Interviewer: The target is a PTS EIIA type-1 domain-containing protein from Gammaproteobacteria.

Target sequence: MFSPFSLLHWHTSLDPQLKLRIRSPVDAFSHNRMASPEPLMASGLSGDGLWLELRGTTLYSPFTALFSRSNHTGQHLQFIHSSGLKLVLDFPLYCRDKHGVGFHWLVSEQAQVQAGQALLHYDKALLSKPGLSFGLFLRIAPHSKIQSIHCRAGYHQALQDDLLAIQLVSA

Starting minibinder: MDDDDDDDDDFYDSPLYQRMYDKLLAQVERNPNDPQNVDFSKFTPEERKVAKRFFRDDGNTRQLAALEKLD

The predicted pose of the binder on its target:
Amino acid sequence: MFSPFSLLHWHTSLDPQLKLRIRSPVDAFSHNRMASPEPLMASGLSGDGLWLELRGTTLYSPFTALFSRSNHTGQHLQFIHSSGLKLVLDFPLYCRDKHGVGFHWLVSEQAQVQAGQALLHYDKALLSKPGLSFGLFLRIAPHSKIQSIHCRAGYHQALQDDLLAIQLVSA
Amino acid sequence: MDDDDDDDDDFYDSPLYQRMYDKLLAQVERNPNDPQNVDFSKFTPEERKVAKRFFRDDGNTRQLAALEKLD
Repeated sequence: MFSPFSLLHWHTSLDPQLKLRIRSPVDAFSHNRMASPEPLMASGLSGDGLWLELRGTTLYSPFTALFSRSNHTGQHLQFIHSSGLKLVLDFPLYCRDKHGVGFHWLVSEQAQVQAGQALLHYDKALLSKPGLSFGLFLRIAPHSKIQSIHCRAGYHQALQDDLLAIQLVSA
Repeated sequence: MDDDDDDDDDFYDSPLYQRMYDKLLAQVERNPNDPQNVDFSKFTPEERKVAKRFFRDDGNTRQLAALEKLD
């Protein structure tokens, strides 16, 4: 929650005065990064992010963006909004063992995508590894206008629930 | 010919990125109580270049500064 190593603040509900919201791209439970089974994610070496424990089958774009994904496995995803806001998602490394099987992409490796557009159907049963949480590591890339990022704990329905509220620095 | 070879100039799918990532993972597993204490002297110059981009993209200024001191 607090830390010299994190801009993330965890809440049971988001402050309604924070107007800049990012809806969840997936059906998931949100967790502190320590819940990730990937040591680089849990440690923060992979970024100041959070763990989304996946429940559904579909990943959506949370906002209109230039979307890109890594070519071979599709495990690294970026969403760049026209404002310069960059959202980054990573599937666990253990998904590499499937060589792309279980990922059914609806868009190319680079595409302009609309808010709410379905981008990927993922097969959780095929991609999961026994004993390990199956999910996504989510973070906002550093941006000079961002003062803090406020995360809502708990379950999120894709596109319906606000996952993040972003507090901008004062003008 | 494999069309994926031409498309696999992608930074995050490259074999060099994967080797760099595996070295980070090994260091975190060896020192779990202080995972931000990475010894970049054990990385090749090419792996350090890749690590710089990795940490710059993530905004990890501590690791980026440590890498830049080795230049």

Designer: Every structure and binding outcome here is a computed prediction, not an experimental measurement.

Interviewer: The binder's Asp9 sits in a loop, with no lasting hold on the target. Does Asp9Pro gain affinity?

Designer: No, predicted affinity is about unchanged. Proline rests against target Asn71, apparently too little to matter alone. The starting design remains the current lead.

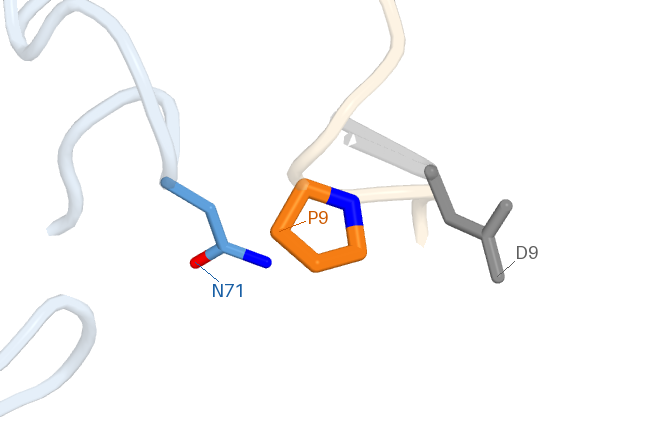
Asp9Pro near target Asn71, with the old side chain gray, the new one orange and target residues blue. Throughout, dashed lines are the polar contacts of just the one model drawn; a bond that most other predictions lack is treated as absent in the text.

Interviewer: Asp57, in the binder's second helix, only grazes target Ala141. My colleague thinks Asp57Glu binds more poorly. Do you agree?

Designer: No, predicted binding is comparable, so it isn't kept. The longer glutamate hydrogen-bonds to target His72, but the pose shifts and binder Asp13 loses that same histidine. Gains and losses may cancel.

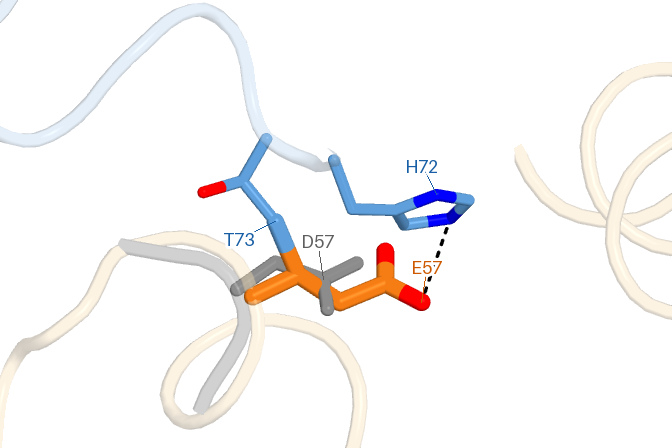
Asp57Glu with target His72 and Thr73.

Interviewer: In the binder's first helix, Leu24 touches target Leu40, Leu25 touches Pro39 and Leu40, and Glu29 brushes Pro39. Would Leu24Phe/Leu25Asp/Glu29Gln bind more strongly or more weakly?

Designer: More weakly, by prediction, and it is dropped. No reliable binding arrangement emerges. Putting a charge against a hydrophobic patch is a plausible cause, though the mutations aren't separated.

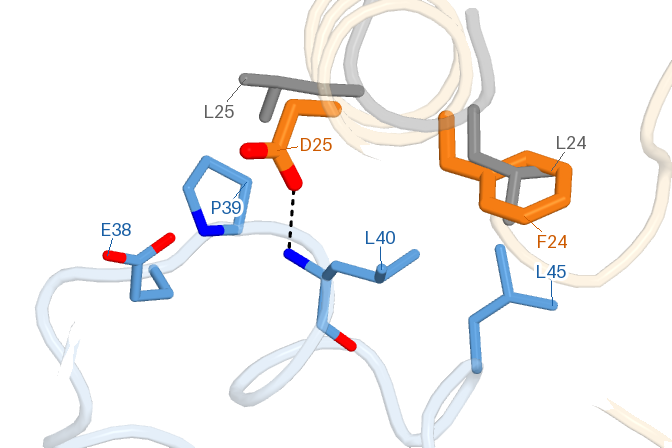
Leu25Asp and Leu24Phe with target Glu38, Pro39, Leu40 and Leu45.

Interviewer: Binder Asp13 hydrogen-bonds along the target's Ser70 to Thr73 loop, Tyr21 touches target Leu40 and Leu93, and Asp58 forms a salt bridge with target Arg139. Would Asp13Thr/Tyr21His/Asp58Trp beat the current lead?

Designer: Probably not; they come out even, and the current lead stays. Thr13 loses the hydrogen bonds, His21 keeps both leucines, and Trp58 spreads across target Ser46, Asp90, Phe137 and Arg139. The added surface may offset the lost polar contacts.

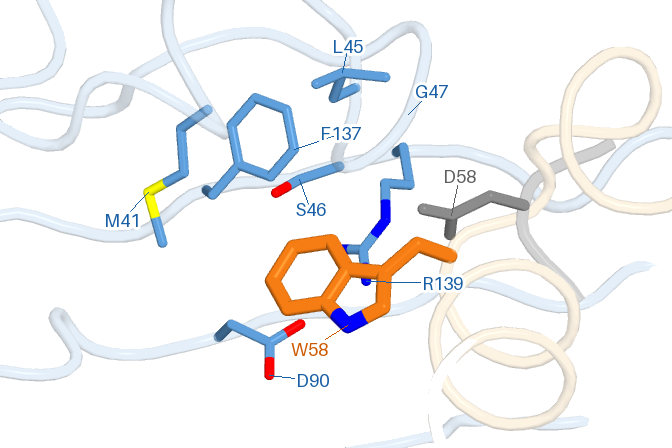
Asp58Trp with target residues including Ser46, Asp90, Phe137 and Arg139.

Interviewer: Binder Tyr12, Gln36 and Phe54 lie against target His76, Leu45 and Ser46, respectively. Would Tyr12Ser/Gln36Ile/Phe54Ser be preferred?

Designer: No, the current lead is predicted to bind better and stays. The variant's placement is uncertain. Replacing two aromatic rings with serines could strip away packing, but any of the three mutations may contribute.

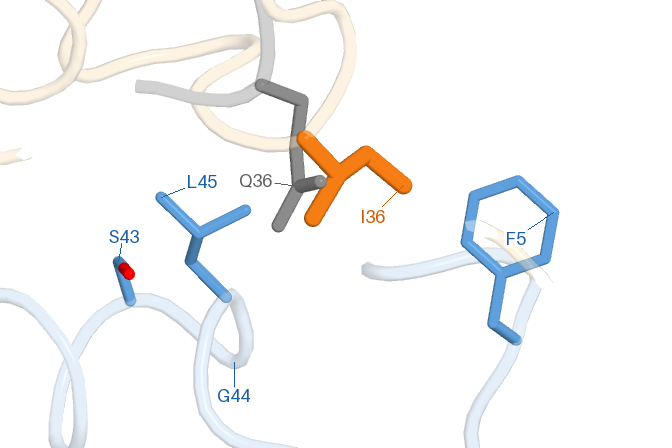
Gln36Ile with target Phe5, Ser43, Gly44 and Leu45.

Interviewer: What's the likely effect of Asp13Glu/Leu25Ile/Phe55Gly? The binder's original residues contact the target's Ser70 loop, its Pro39 and Leu40, and its Leu45, in that order.

Designer: Likely a large loss in binding, so it is set aside. There is no dependable model of the complex. I suspect Phe55Gly, since glycine removes the ring covering Leu45 and tends to destabilize helices, but that is inference.

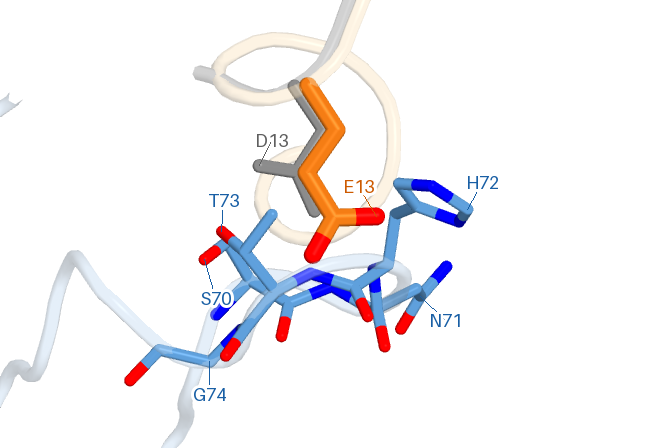
Asp13Glu overlaid on the earlier pose, beside target Ser70 through Gly74.

Interviewer: Binder Asp9 has no regular partner, Asp13 holds the target's Ser70 loop, and Gln18, in the first helix, touches target Arg96. Does Asp9Pro/Asp13Glu/Gln18Tyr raise affinity?

Designer: Yes, predicted affinity improves greatly, and this becomes the current lead. Glu13 keeps hydrogen bonds to target Ser70 and Thr73 and reaches the backbone of Thr73 and Gly74. Tyr18 lies against target Leu93 and Arg96 and hydrogen-bonds to Gln75, while Pro9 just skims Asn71. Longer reach and a broad ring plausibly fit this surface better. Proline did little alone, but I can't divide the credit.

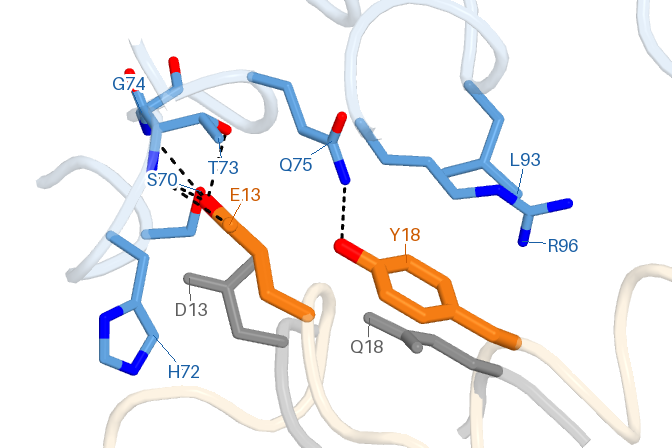
Asp13Glu and Gln18Tyr with target residues including Ser70, Thr73, Gln75, Leu93 and Arg96.

Interviewer: Take Tyr18Arg/Leu24Tyr/Gly59Phe. Binder Tyr18 has those contacts, Leu24 touches target Leu40, and the loop residue Gly59 grazes target Pro142. Is my colleague right to expect poorer binding?

Designer: Yes, it is predicted to be far poorer and isn't kept. The variant can't be placed with confidence. Arg18 might repel target Arg96, and the two new rings might crowd the interface.

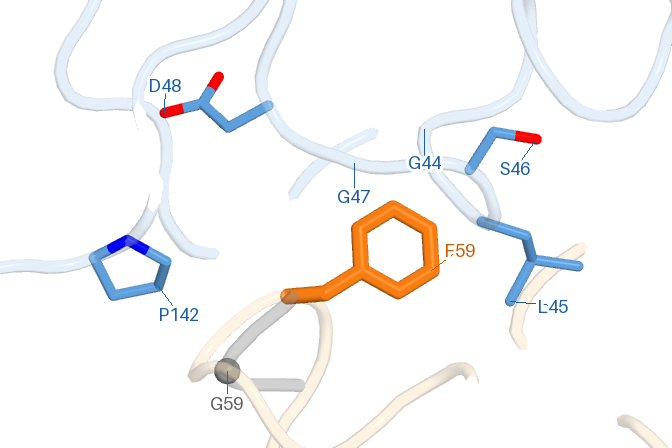
Gly59Phe overlaid on the earlier pose, near target Gly44 through Asp48 and Pro142.

Interviewer: Binder Asp58, in the second helix, touches target Gly47 and pairs with Arg139. Would Asp58Ala give a stronger or weaker binder?

Designer: Stronger, the prediction says, and it becomes the current lead. Ala58 sits against target Ser46. The salt bridge goes, as does binder Tyr18's bond to Gln75, but binder Asp57's backbone now hydrogen-bonds to Arg139, and binder Asn60 to target Leu45's backbone. Alanine may let these neighbors settle in while avoiding the cost of partly burying a charge.

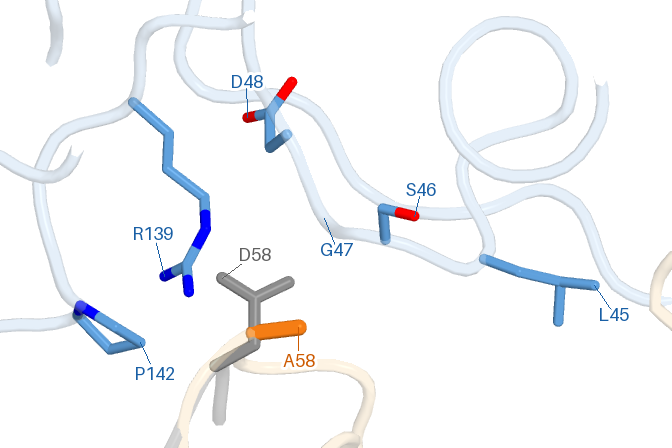
Asp58Ala with target Leu45 through Asp48, Arg139 and Pro142.

Interviewer: Binder Pro9 now touches target Asn71, Tyr18 covers Leu93 and Arg96, and Asp57 has that backbone bond. Would Pro9Asp/Tyr18Gln/Asp57Lys outdo the current lead?

Designer: Probably not; it would fall short, so nothing carries forward. Asp9 still touches Asn71 and Lys57 keeps the backbone bond. Gln18 hydrogen-bonds to Arg96 but leaves Leu93, and binder Asn60 loses its bond. The missing ring may matter, though it isn't the only change.

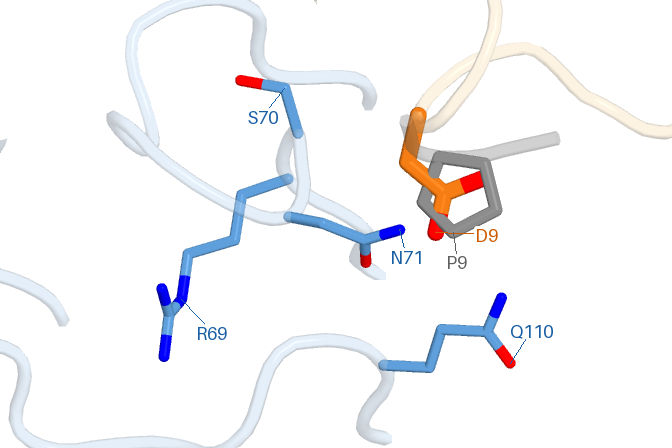
Pro9Asp with target Arg69, Ser70, Asn71 and Gln110.

Interviewer: Would Tyr18Leu/Asp57Gln/Gln63Asn be preferred? It changes two of those positions again, plus Gln63 in the binder's third helix, which rests on target Leu45.

Designer: No, the current lead has better predicted binding and stays. Leu18 touches Arg96 but not Leu93, Gln57 keeps the backbone bond, and the shorter Asn63 hardly reaches Leu45. Binder Asp22's salt bridge to Arg96 and Asn60's bond also vanish. Thinner coverage of both target leucines could explain it.

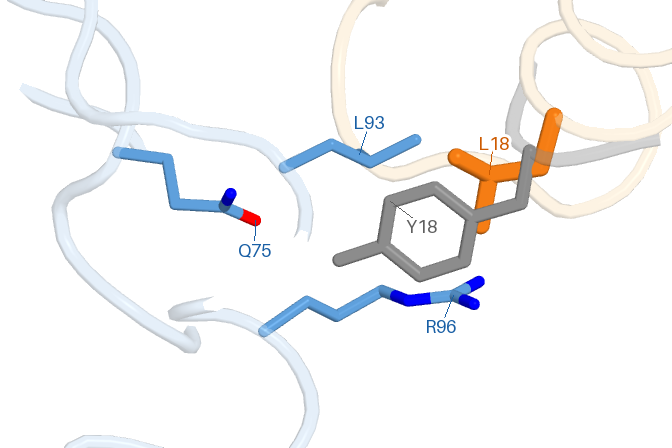
Tyr18Leu with target Gln75, Leu93 and Arg96.

Interviewer: Binder Pro9 contacts target Asn71, Asp22 pairs with Arg96, and Ala58 meets Ser46. What should I expect from Pro9Asp/Asp22Lys/Ala58Tyr?

Designer: Likely a large loss in binding; the current lead stands. Asp9 and Lys22 find no stable partners. Tyr58 hydrogen-bonds to target His76 and Asp90, but binder Asp57 loses its bond to Arg139. Reversing the charge beside Arg96 may be costly. Bulk at 58 isn't clearly to blame, since an earlier variant tolerated tryptophan.

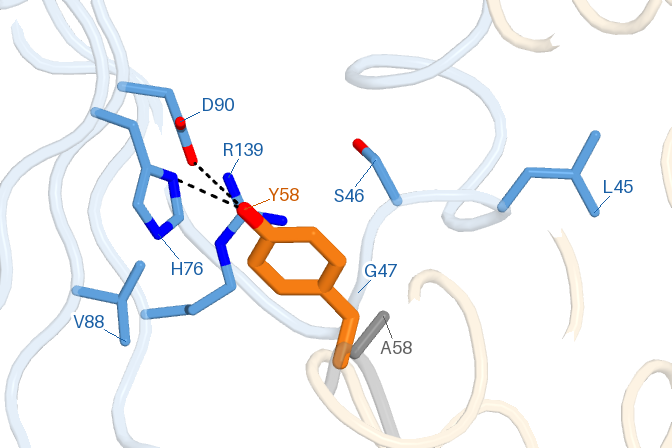
Ala58Tyr with target residues including Ser46, His76, Asp90 and Arg139.

Interviewer: The binder's loop residue Gln36 hydrogen-bonds to target Ser43's backbone and touches Leu45. Is Gln36Ile alone an affinity gain?

Designer: No, it reduces predicted affinity and is dropped. Isoleucine makes only glancing contact with either residue. Its side chain can't hydrogen-bond, which suggests that glutamine's amide and reach matter more here than added hydrophobicity.

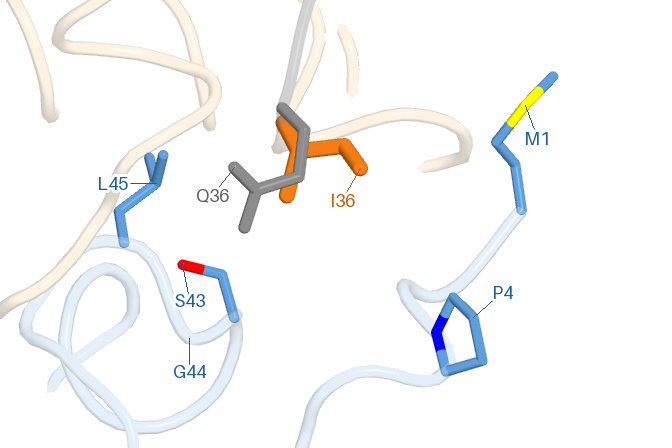
Gln36Ile with target Met1, Pro4, Ser43, Gly44 and Leu45.

Interviewer: Glu68, in the binder's third helix, makes no sustained target contact. My colleague expects Glu68Arg to weaken binding. What's your view?

Designer: Predicted binding is comparable, so the current lead stays. Arginine finds no partner either, and the position is probably too remote for its charge to count.

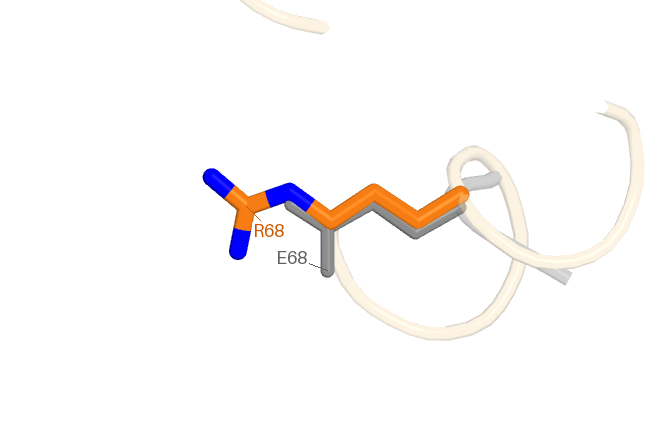
Glu68Arg, with no target residue close enough to draw.

Interviewer: Binder Gln36 holds target Ser43 and Leu45, Val38 also touches Leu45, and Ala58 meets Ser46. Is Gln36Asp/Val38Tyr/Ala58Val stronger or weaker?

Designer: Weaker in the prediction, and not kept. Tyr38 retains Leu45, and Val58 touches target Ser46, Gly47 and Arg139. However, Asp36 disengages and binder Pro35 leaves Ser43. That fits a need for glutamine at 36, without clearing the other mutations.

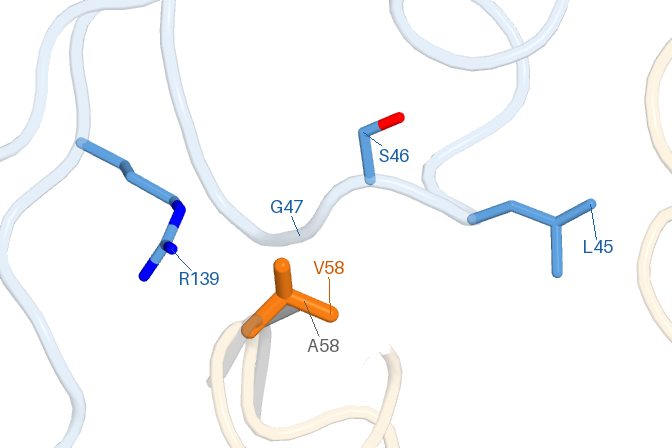
Ala58Val with target Leu45, Ser46, Gly47 and Arg139.

Interviewer: Which design comes out best overall?

Designer: The one carrying Asp9Pro/Asp13Glu/Gln18Tyr/Asp58Ala. It is predicted to bind far better than the starting design, with a confidently modelled interface.

Its sequence: MDDDDDDDPDFYESPLYYRMYDKLLAQVERNPNDPQNVDFSKFTPEERKVAKRFFRDAGNTRQLAALEKLD

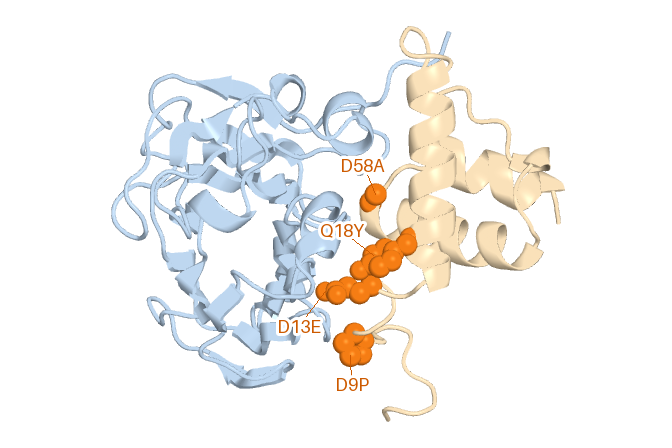
The final complex, with the target pale blue, the binder pale orange and the mutated side chains as orange spheres.

Interviewer: So what does this target want from a binder?

Designer: The predictions favor nonpolar cover for two target patches. Binder Tyr21, Leu24, Leu25 and Val28 gather around Leu40, while Val38, Phe54, Phe55 and Gln63 cover Leu45 and Ser46.

Around these, they favor well-placed polar groups: binder Glu13 for the target loop from Ser70 to Gln75, Gln36 for Ser43's backbone, and Asp22 for Arg96. Tyrosine at 18 spans target Leu93 and Arg96. Alanine at 58 does better than aspartate, apparently helping binder Asp57 and Asn60 make their hydrogen bonds.

The clearest thing to avoid is trading away Gln36's amide. Combined mutations also caution against putting charge on the Leu40 patch, placing positive residues beside Arg96, and removing the binder's aromatic rings at 12, 18, 54 and 55, though none of those effects is isolated.